The starting design is a 112-residue nanobody (VHH) aimed at a PIN domain-containing protein from Gammaproteobacteria. Modelling does not settle on where it sits on the target, so none of its contacts can be trusted at the outset. All structures and binding changes here are computed predictions, unconfirmed by measurement. Residues are numbered sequentially along each chain, with no antibody numbering scheme.

Target sequence: MISIDTNILVRVLTGDDKEQAAKAKRLFLDEHIYITKTVVLETEWVLRYAYAFSAAAIAGAFVKLLGQQNVTVEDTLHVAEATKLLQKGLDFADALHLICSQNHTFVTLDKKLKTKADNAGLETVRLL

Starting nanobody: EVQLVESGGGLVQAGGSLRLSCVASGITLANDILAWYRQPPGNERDWVATILEGGTAYADSVKGRFTVSRDNAKNTLYLQMNSLEPEDTATYYCWDVDNDIWGQGTLVTVSS

In silico complex, binder last:
Amino acid sequence: MISIDTNILVRVLTGDDKEQAAKAKRLFLDEHIYITKTVVLETEWVLRYAYAFSAAAIAGAFVKLLGQQNVTVEDTLHVAEATKLLQKGLDFADALHLICSQNHTFVTLDKKLKTKADNAGLETVRLL
Amino acid sequence: EVQLVESGGGLVQAGGSLRLSCVASGITLANDILAWYRQPPGNERDWVATILEGGTAYADSVKGRFTVSRDNAKNTLYLQMNSLEPEDTATYYCWDVDNDIWGQGTLVTVSS
């Protein structure tokens, strides 16, 4: 089992560098891949800001990634739930923070985050 | 007999438009990551655009002028090229990134 960085994951998901994407694709064919949740988080930011992908496109890419039998993601259930929240309009970083904090009261100064969390049925969020 | 076949290339004057097609046989393009590349004369292949389910991305040199799309019913990838410039002269290739299959290329020549 090998762990990959954000650059490898972005190359596989975009195909925007022929040589690097081909190398990264071969790695995904030949190996069992481990992906940390921080690499997933960074990948979302890169796809959104550098590539202007929509939340729907990024979520679809992550659902496909999570469904691959040779891929293991750190805290898979948390990442899957954060991906669903991304589809519901939450920022992915916020979604991941909230899901990883679900056994605690999550305190925020962000009124919009509180509203979105309530609308998504996350009852552990408190506006300070 | 797995093939990607590009078409729609040709000679066009600067400011003109072309639509390239990439038709697949032996495989299904639906839900695949698909890309367009181009190879200018005497240069390496450069990334142009990528399409995946629900999203597209473009190289800076073509943003706002080129649009990638697909028609899953026709098993076809498209590249709409508008406001063409002489620097867009290249052989254009489609690539199924998931299956690692390239087309043969179609030549686009943009004259001044």
């Amino acid at each position: 089992m090998i762990s990959i960085d954000t650059n490898i994951l972005v190359r596989v998901l975009t195909g925007d560098d022929k040589e690097q994407a081909a190398k990264a694709k071969r790695l995904f064919l030949d190996e069992h891949i481990y992906i940390t949740k921080t690499v997933v988080l960074e990948t979302e930011w890169v796809l959104r800001y550098a590539y202007a992908f929509s939340a729907a496109a990024i979520a679809g890419a992550f659902v496909k990634l999570l469904g691959q039998q040779n891929v293991t993601v750190e805290d898979t259930l948390h990442v899957a739930e954060a991906t669903k929240l991304l589809q519901k309009g939450l920022d992915f970083a916020d979604a991941l923070h909230l899901i990883c904090s679900q056994n605690h009261t999550f305190v925020t100064l962000d009124k919009k985050l509180k509203t979105k969390a309530d609308n998504a049925g996350l009852e552990t969020v408190r506006l300070l | 007999e797995v093939q990607l076949v590009e078409s729609g290339g040709g000679l066009v004057q600067a400011g003109g438009s072309l639509r390239l097609s990439c038709v697949a046989s032996g495989i299904t393009l639906a839900n695949d990551i698909l890309a367009w590349y181009r190879q200018p004369p005497g240069n390496e292949r450069d990334w142009v655009a990528t399409i995946l389910e629900g999203g597209t991305a473009y190289a800076d040199s073509v943003k706002g002028r080129f649009t990638v799309s697909r028609d899953n019913a026709k098993n076809t990838l498209y590249l709409q090229m508008n406001s063409l410039e002489p620097e867009d002269t290249a052989t254009y290739y489609c690539w199924d990134v998931d299956n690692d299959i390239w087309g043969q290329g179609t030549l686009v020549t943009v004259s001044s």

The first mutant carries T50E in the binder's CDR2, where the threonine has no established partner. The prediction is that T50E weakens affinity for the target. The pose stays uncertain with the longer, negatively charged glutamate, so no contact explains the loss, and the change is dropped.

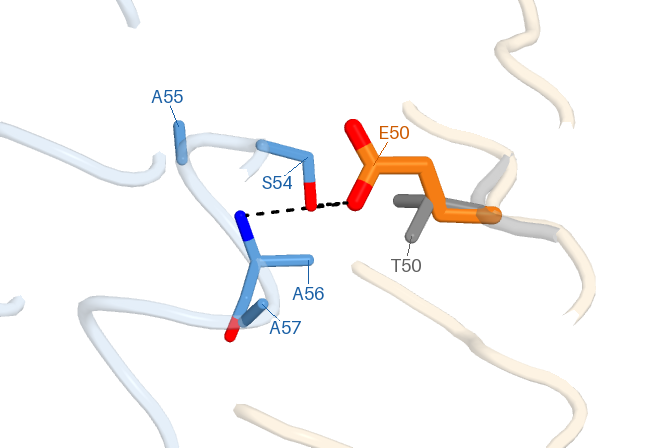
T50E near target S54, A55, A56 and A57, with the old binder laid onto the new pose, the old side chain gray, the new one orange and target residues blue. In every panel, a dashed line is a polar contact in that particular model; the text counts only contacts that most of the models share.

V97Q puts a polar glutamine in CDR3, replacing a valine whose contacts are likewise unknown. By the calculation, it probably impairs binding. There is still no reliable pose from which to read a cause, and the starting design remains the best so far.

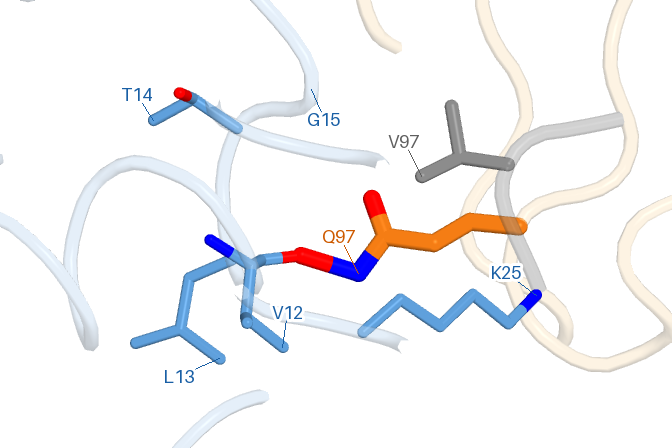
V97Q with target V12, L13, T14, G15 and K25.

E53F exchanges a CDR2 glutamate, also without a known partner, for phenylalanine. This mutant is predicted to bind the target far better. A defined pose appears, with the ring lying against the target's helical G60, A61 and K64. Glycine and alanine leave a helix surface open, and lysine has a long hydrocarbon stem, so the patch plausibly suits a flat, nonpolar ring better than a carboxylate. E53F is carried forward.

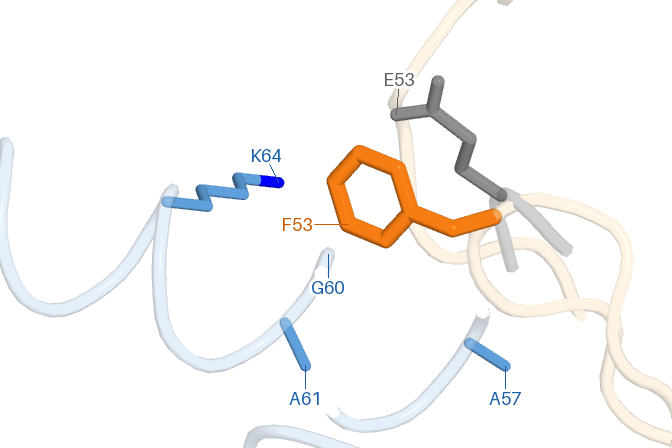
E53F with target A57, G60, A61 and K64.

G55I adds a branched side chain to CDR2, where the glycine only grazes the target's F53 and A57. The model gives greatly impaired binding. The pose becomes uncertain again, perhaps because isoleucine lacks room or cannot adopt the backbone shape that glycine allows. G55 stays.

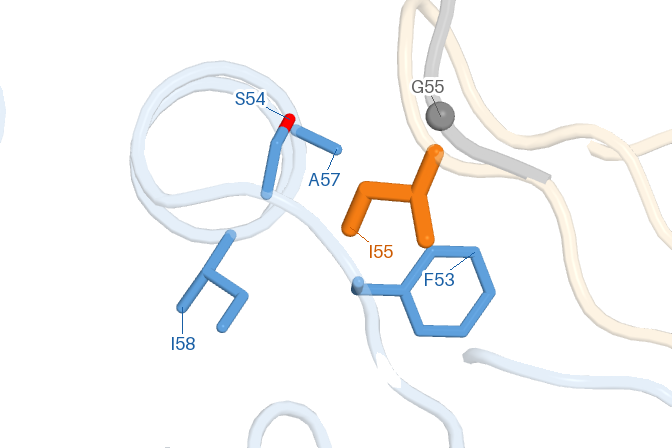
G55I laid onto the earlier design's pose, with target F53, S54, A57 and I58.

F53G removes the binder's ring from its place against target G60, A61 and K64. With this change, the binder is expected to grip more loosely than the best design so far. Glycine makes no lasting contact, and although the binder's framework Y37 now rests against target G15, that apparently does not repay the lost packing. The phenylalanine is retained.

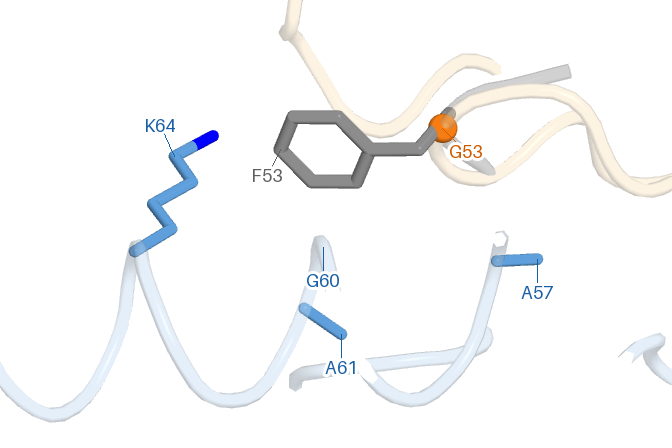
F53G with target A57, G60, A61 and K64.

F53L offers the same three target residues a branched hydrocarbon in place of the ring. Predicted affinity falls sharply relative to the best design so far, and the mutant is set aside. Leucine touches target A57 and G60 but misses A61 and K64, suggesting that nonpolar character alone is not enough. The contacts do not explain why leucine fares worse than glycine.

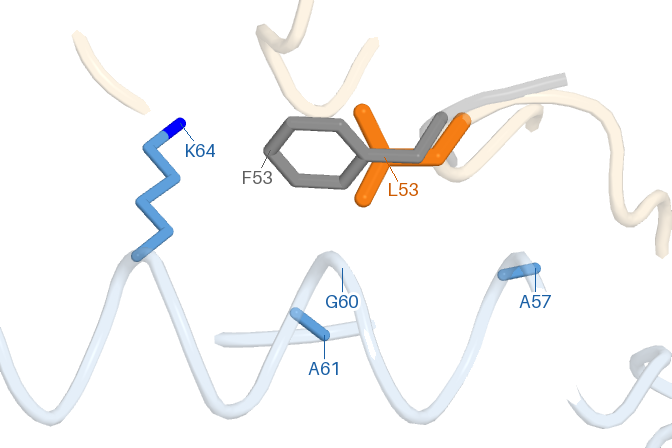
F53L with target A57, G60, A61 and K64.

D98K reverses a charge in CDR3. The aspartate forms salt bridges with target K25 and K64, and its backbone hydrogen bonds to K25. In the prediction, D98K greatly weakens affinity. No dependable pose remains, as might be expected when a positive charge is brought up to two lysines and both salt bridges are given up. D98 stays.

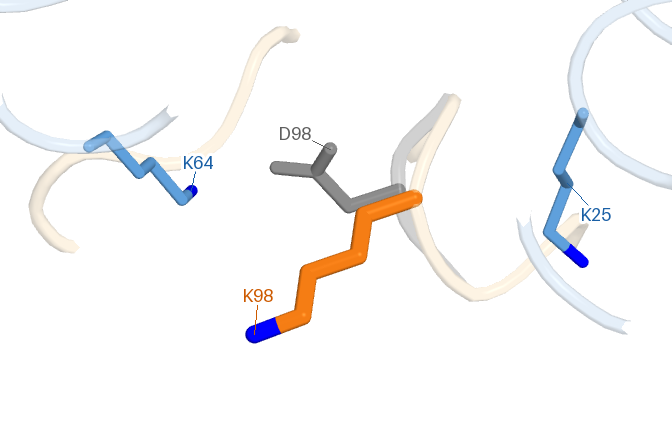
D98K with target K25 and K64.

The next mutant combines L52F and V97D. The binder's L52, in CDR2, nestles against target F53 and A61, while its V97 lies against target G15. Computation suggests that the pair probably impairs binding severely. The mutant has no clear pose and is dropped. Crowding by the ring or burial of the new charge could be responsible, but their effects cannot be separated here.

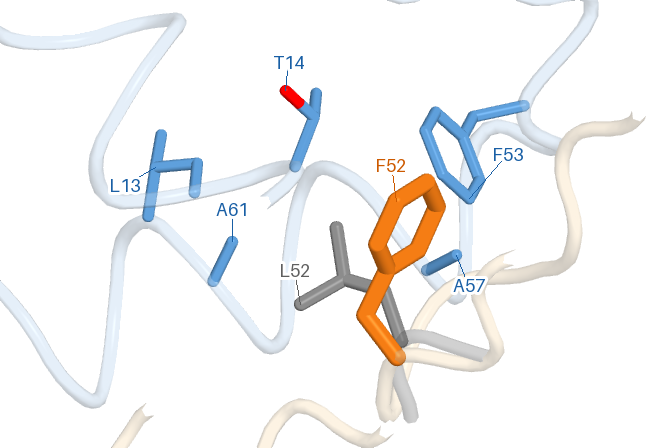
L52F laid onto the earlier design's pose, with target L13, T14, F53, A57 and A61.

F53D and A57G come together in the binder's CDR2, where the ring covers target G60, A61 and K64 and the alanine touches target Y51 and F53. This mutant is predicted to bind far worse. Its placement is uncertain, and neither change is kept. Both remove nonpolar surface, a likely cost, though neither can be blamed individually.

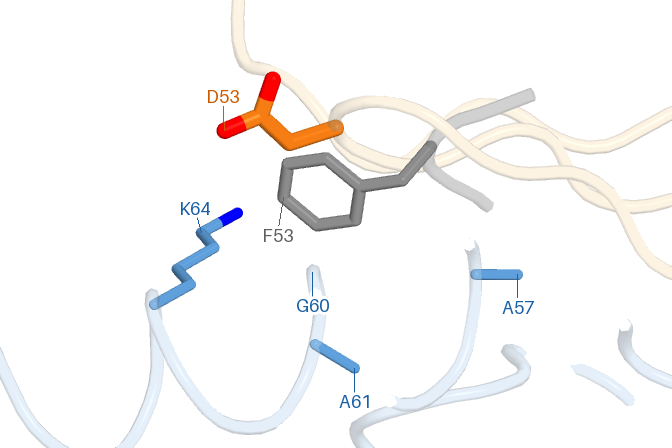
F53D with target A57, G60, A61 and K64.

I33V trims one carbon from a CDR1 isoleucine that rests on target L13. The model returns improved binding. Valine keeps L13 and also reaches target T14, so the shorter side chain may let the binder settle closer to this helix. The design with E53F and I33V becomes the best so far.

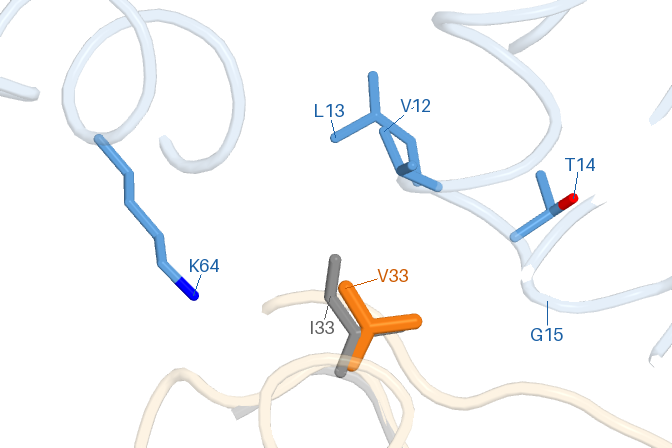
I33V with target V12, L13, T14, G15 and K64.

D98I replaces the binder's aspartate, still paired with target K25 and K64, with a hydrocarbon side chain. Once it is made, the binder is expected to hold the target much more loosely. The pose is no longer well defined. Isoleucine brings no repelling charge, which suggests that losing the salt bridges is costly in itself. The change is discarded.

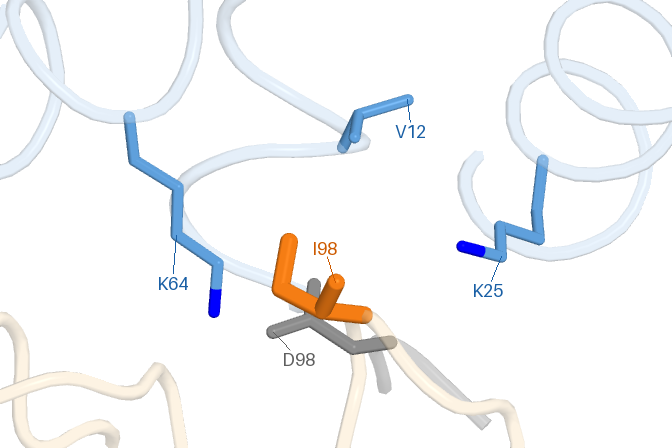
D98I with target V12, K25 and K64.

F53L is now tried alongside V33, in a design where the binder's ring spans target A57, G60, A61 and K64. Computed affinity drops steeply against the best design so far. Leucine reaches only G60 and A61. In both backgrounds it misses K64 and covers less of the helix, which may be part of the penalty. The ring stays.

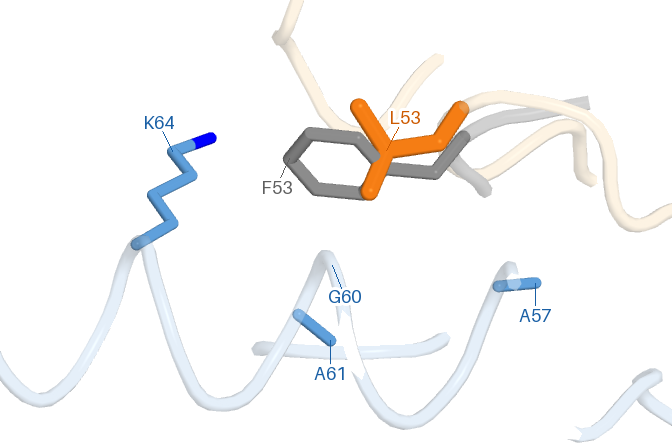
F53L in the V33 background, with target A57, G60, A61 and K64.

F53Q with D98R alters both the binder's ring on that helix and its aspartate between target K25 and K64. The pair is predicted to weaken affinity greatly. Neither residue can be placed reliably, and both changes are dropped. Lost packing and charge repulsion would each fit the earlier results, but their shares are unknown.

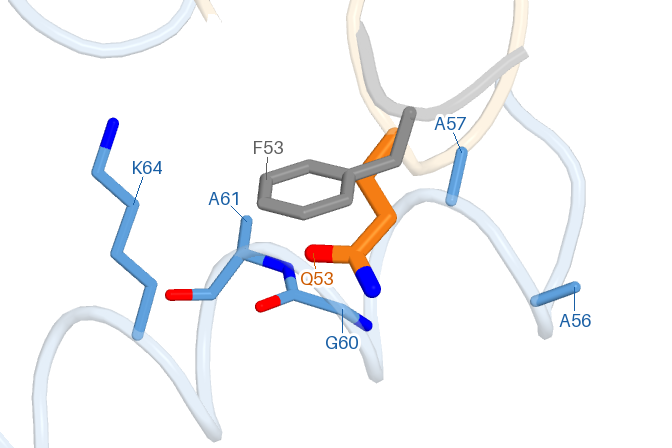
F53Q laid onto the earlier design's pose, with target A56, A57, G60, A61 and K64.

D98Y puts an aromatic ring in place of the binder's salt-bridging aspartate beside target K25 and K64. According to the model, it probably impairs binding by a wide margin. Tyrosine keeps the backbone hydrogen bond to K25 and leans on target V12 and K64, but forms no salt bridge. Extra packing seems a poor substitute for negative charge here, and D98 is retained.

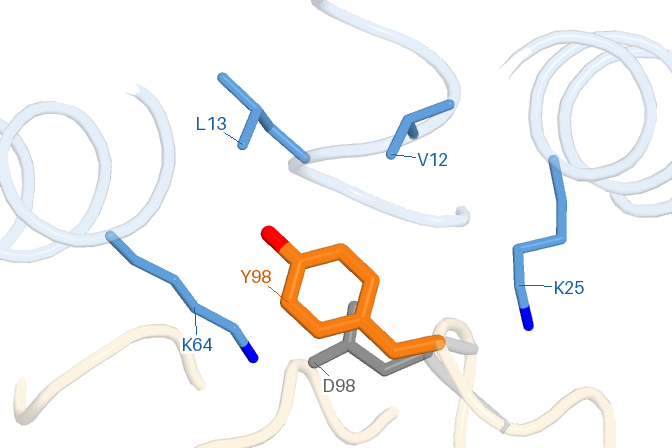
D98Y with target V12, L13, K25 and K64.

F53G returns together with T56S, also in CDR2. The binder's ring lies on target A57, G60, A61 and K64, while its threonine only brushes target Y51 and F53. The prediction is that this mutant binds worse. Serine keeps the same faint contacts, and glycine just skims target A57. The missing ring is the likelier cause, since F53G alone also fared worse. Neither change is kept.

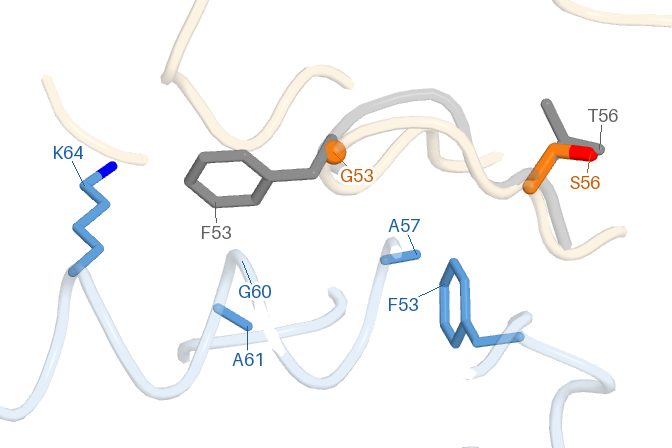
F53G and T56S with target F53, A57, G60, A61 and K64.

L52Y enlarges the binder's leucine that sits against target F53 and A61. Modelled binding is greatly impaired. No settled pose emerges, echoing the mutant that contained L52F, and this time the aromatic change stands alone. The space probably cannot take a ring, and the tyrosine is dropped.

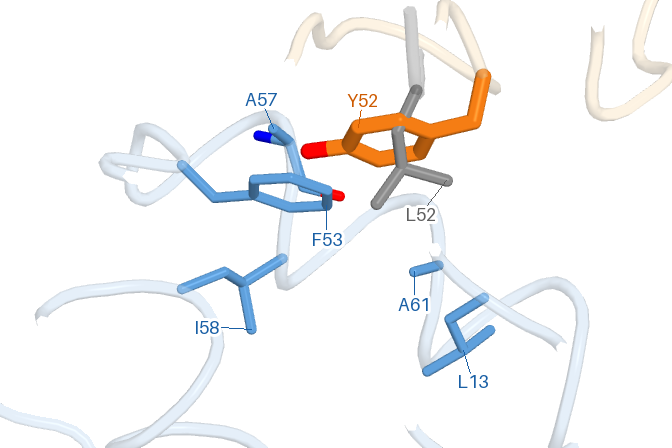
L52Y with target L13, F53, A57, I58 and A61.

V97I adds one carbon to the binder's valine on target G15. With it, the binder is expected to grip about as tightly as the best design so far. Isoleucine still touches G15, while the binder's V33 loses target T14 and its W95 loses G15. The extra bulk seems tolerated but brings no net gain, so valine stays.

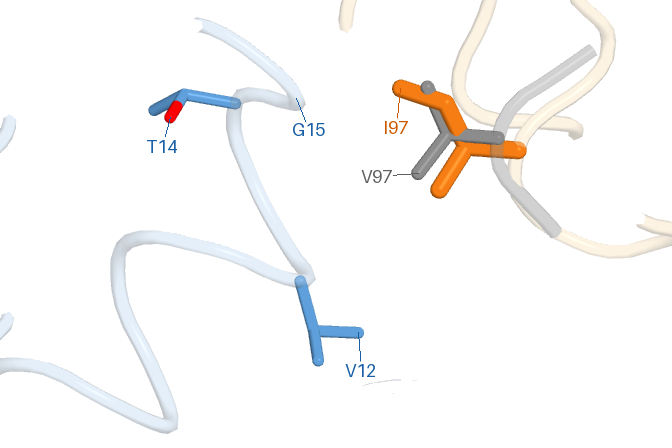
V97I with target V12, T14 and G15.

G55L gives a side chain to the binder's glycine that lightly touches target F53 and A57. Predicted affinity decreases greatly relative to the best design so far. As with isoleucine, the pose becomes unreliable. Two differently branched residues now point to tight space or a backbone need for glycine, and G55 is kept.

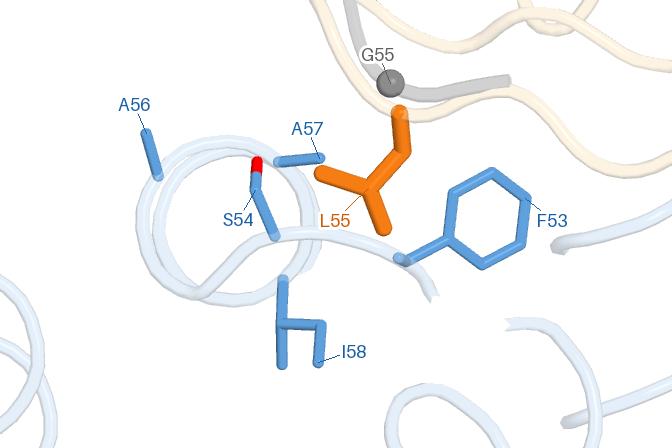
G55L laid onto the earlier design's pose, with target F53, S54, A56, A57 and I58.

A30S and L52N arrive together. The binder's A30, in CDR1, has no persistent target contact, while its L52 lies against target F53 and A61. The pair is predicted to improve affinity. Serine also makes no lasting contact. Asparagine gives up A61, keeps target F53 and hydrogen bonds to the backbone of target L13, while the binder's A57 loses its contact with target F53. A compact amide that satisfies a backbone group is a plausible source of the gain, but neither change is tested alone. Both are carried forward.

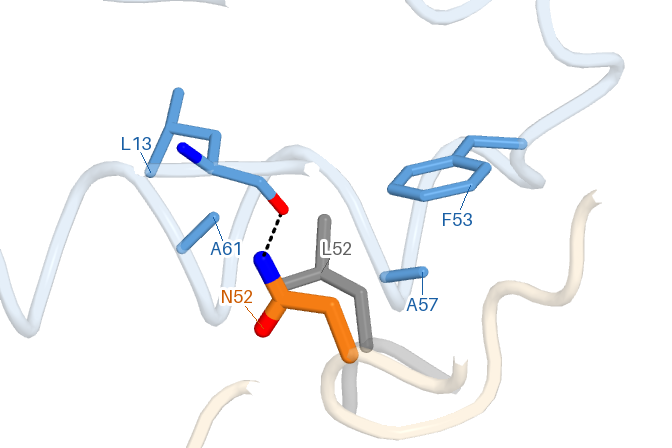
L52N with target L13, F53, A57 and A61.

This mutant is the best design overall. It carries A30S, I33V, L52N and E53F, has a confidently modelled interface, and is predicted to bind far better than the start.

Final nanobody: EVQLVESGGGLVQAGGSLRLSCVASGITLSNDVLAWYRQPPGNERDWVATINFGGTAYADSVKGRFTVSRDNAKNTLYLQMNSLEPEDTATYYCWDVDNDIWGQGTLVTVSS

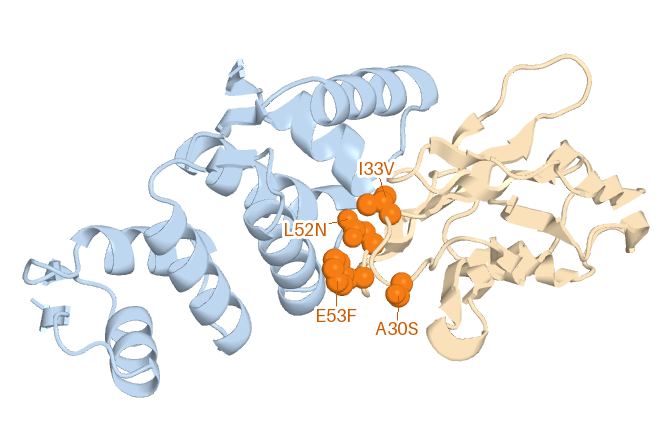
The whole final complex, with the target pale blue, the binder pale orange and the side chains that differ from the start as orange spheres.

On this target, the predictions favor a flat aromatic ring at binder position 53, spread over the helix face formed by target A57, G60, A61 and K64, and a negative charge at binder position 98, pairing with target K25 and K64. Between them, these two positions use both the stem and the charge of K64, which also accepts no substitute among those tried: every replacement for the phenylalanine or the aspartate fares worse.

Around target L13, T14 and G15, the predictions favor compact side chains: valine at binder position 33, valine or isoleucine at 97, and asparagine at 52, tested only with S30. The binder's T50 also hydrogen bonds to the backbone of target T14. Untested binder residues complete the modelled interface. Y37 hydrogen bonds to the backbone of target G15, D17 and K18, and joins R45, W95 and W102 around K18, while W47 rests on target D16 and the backbone of N31 hydrogen bonds to target K64.

The predictions argue against losing the ring at binder position 53, placing a neutral or positive residue at 98, fitting an aromatic ring at 52, or replacing the glycine at 55 with a bulky side chain. More tentatively, since the poses are uncertain, they also disfavor glutamate at 50 and polar residues at 97.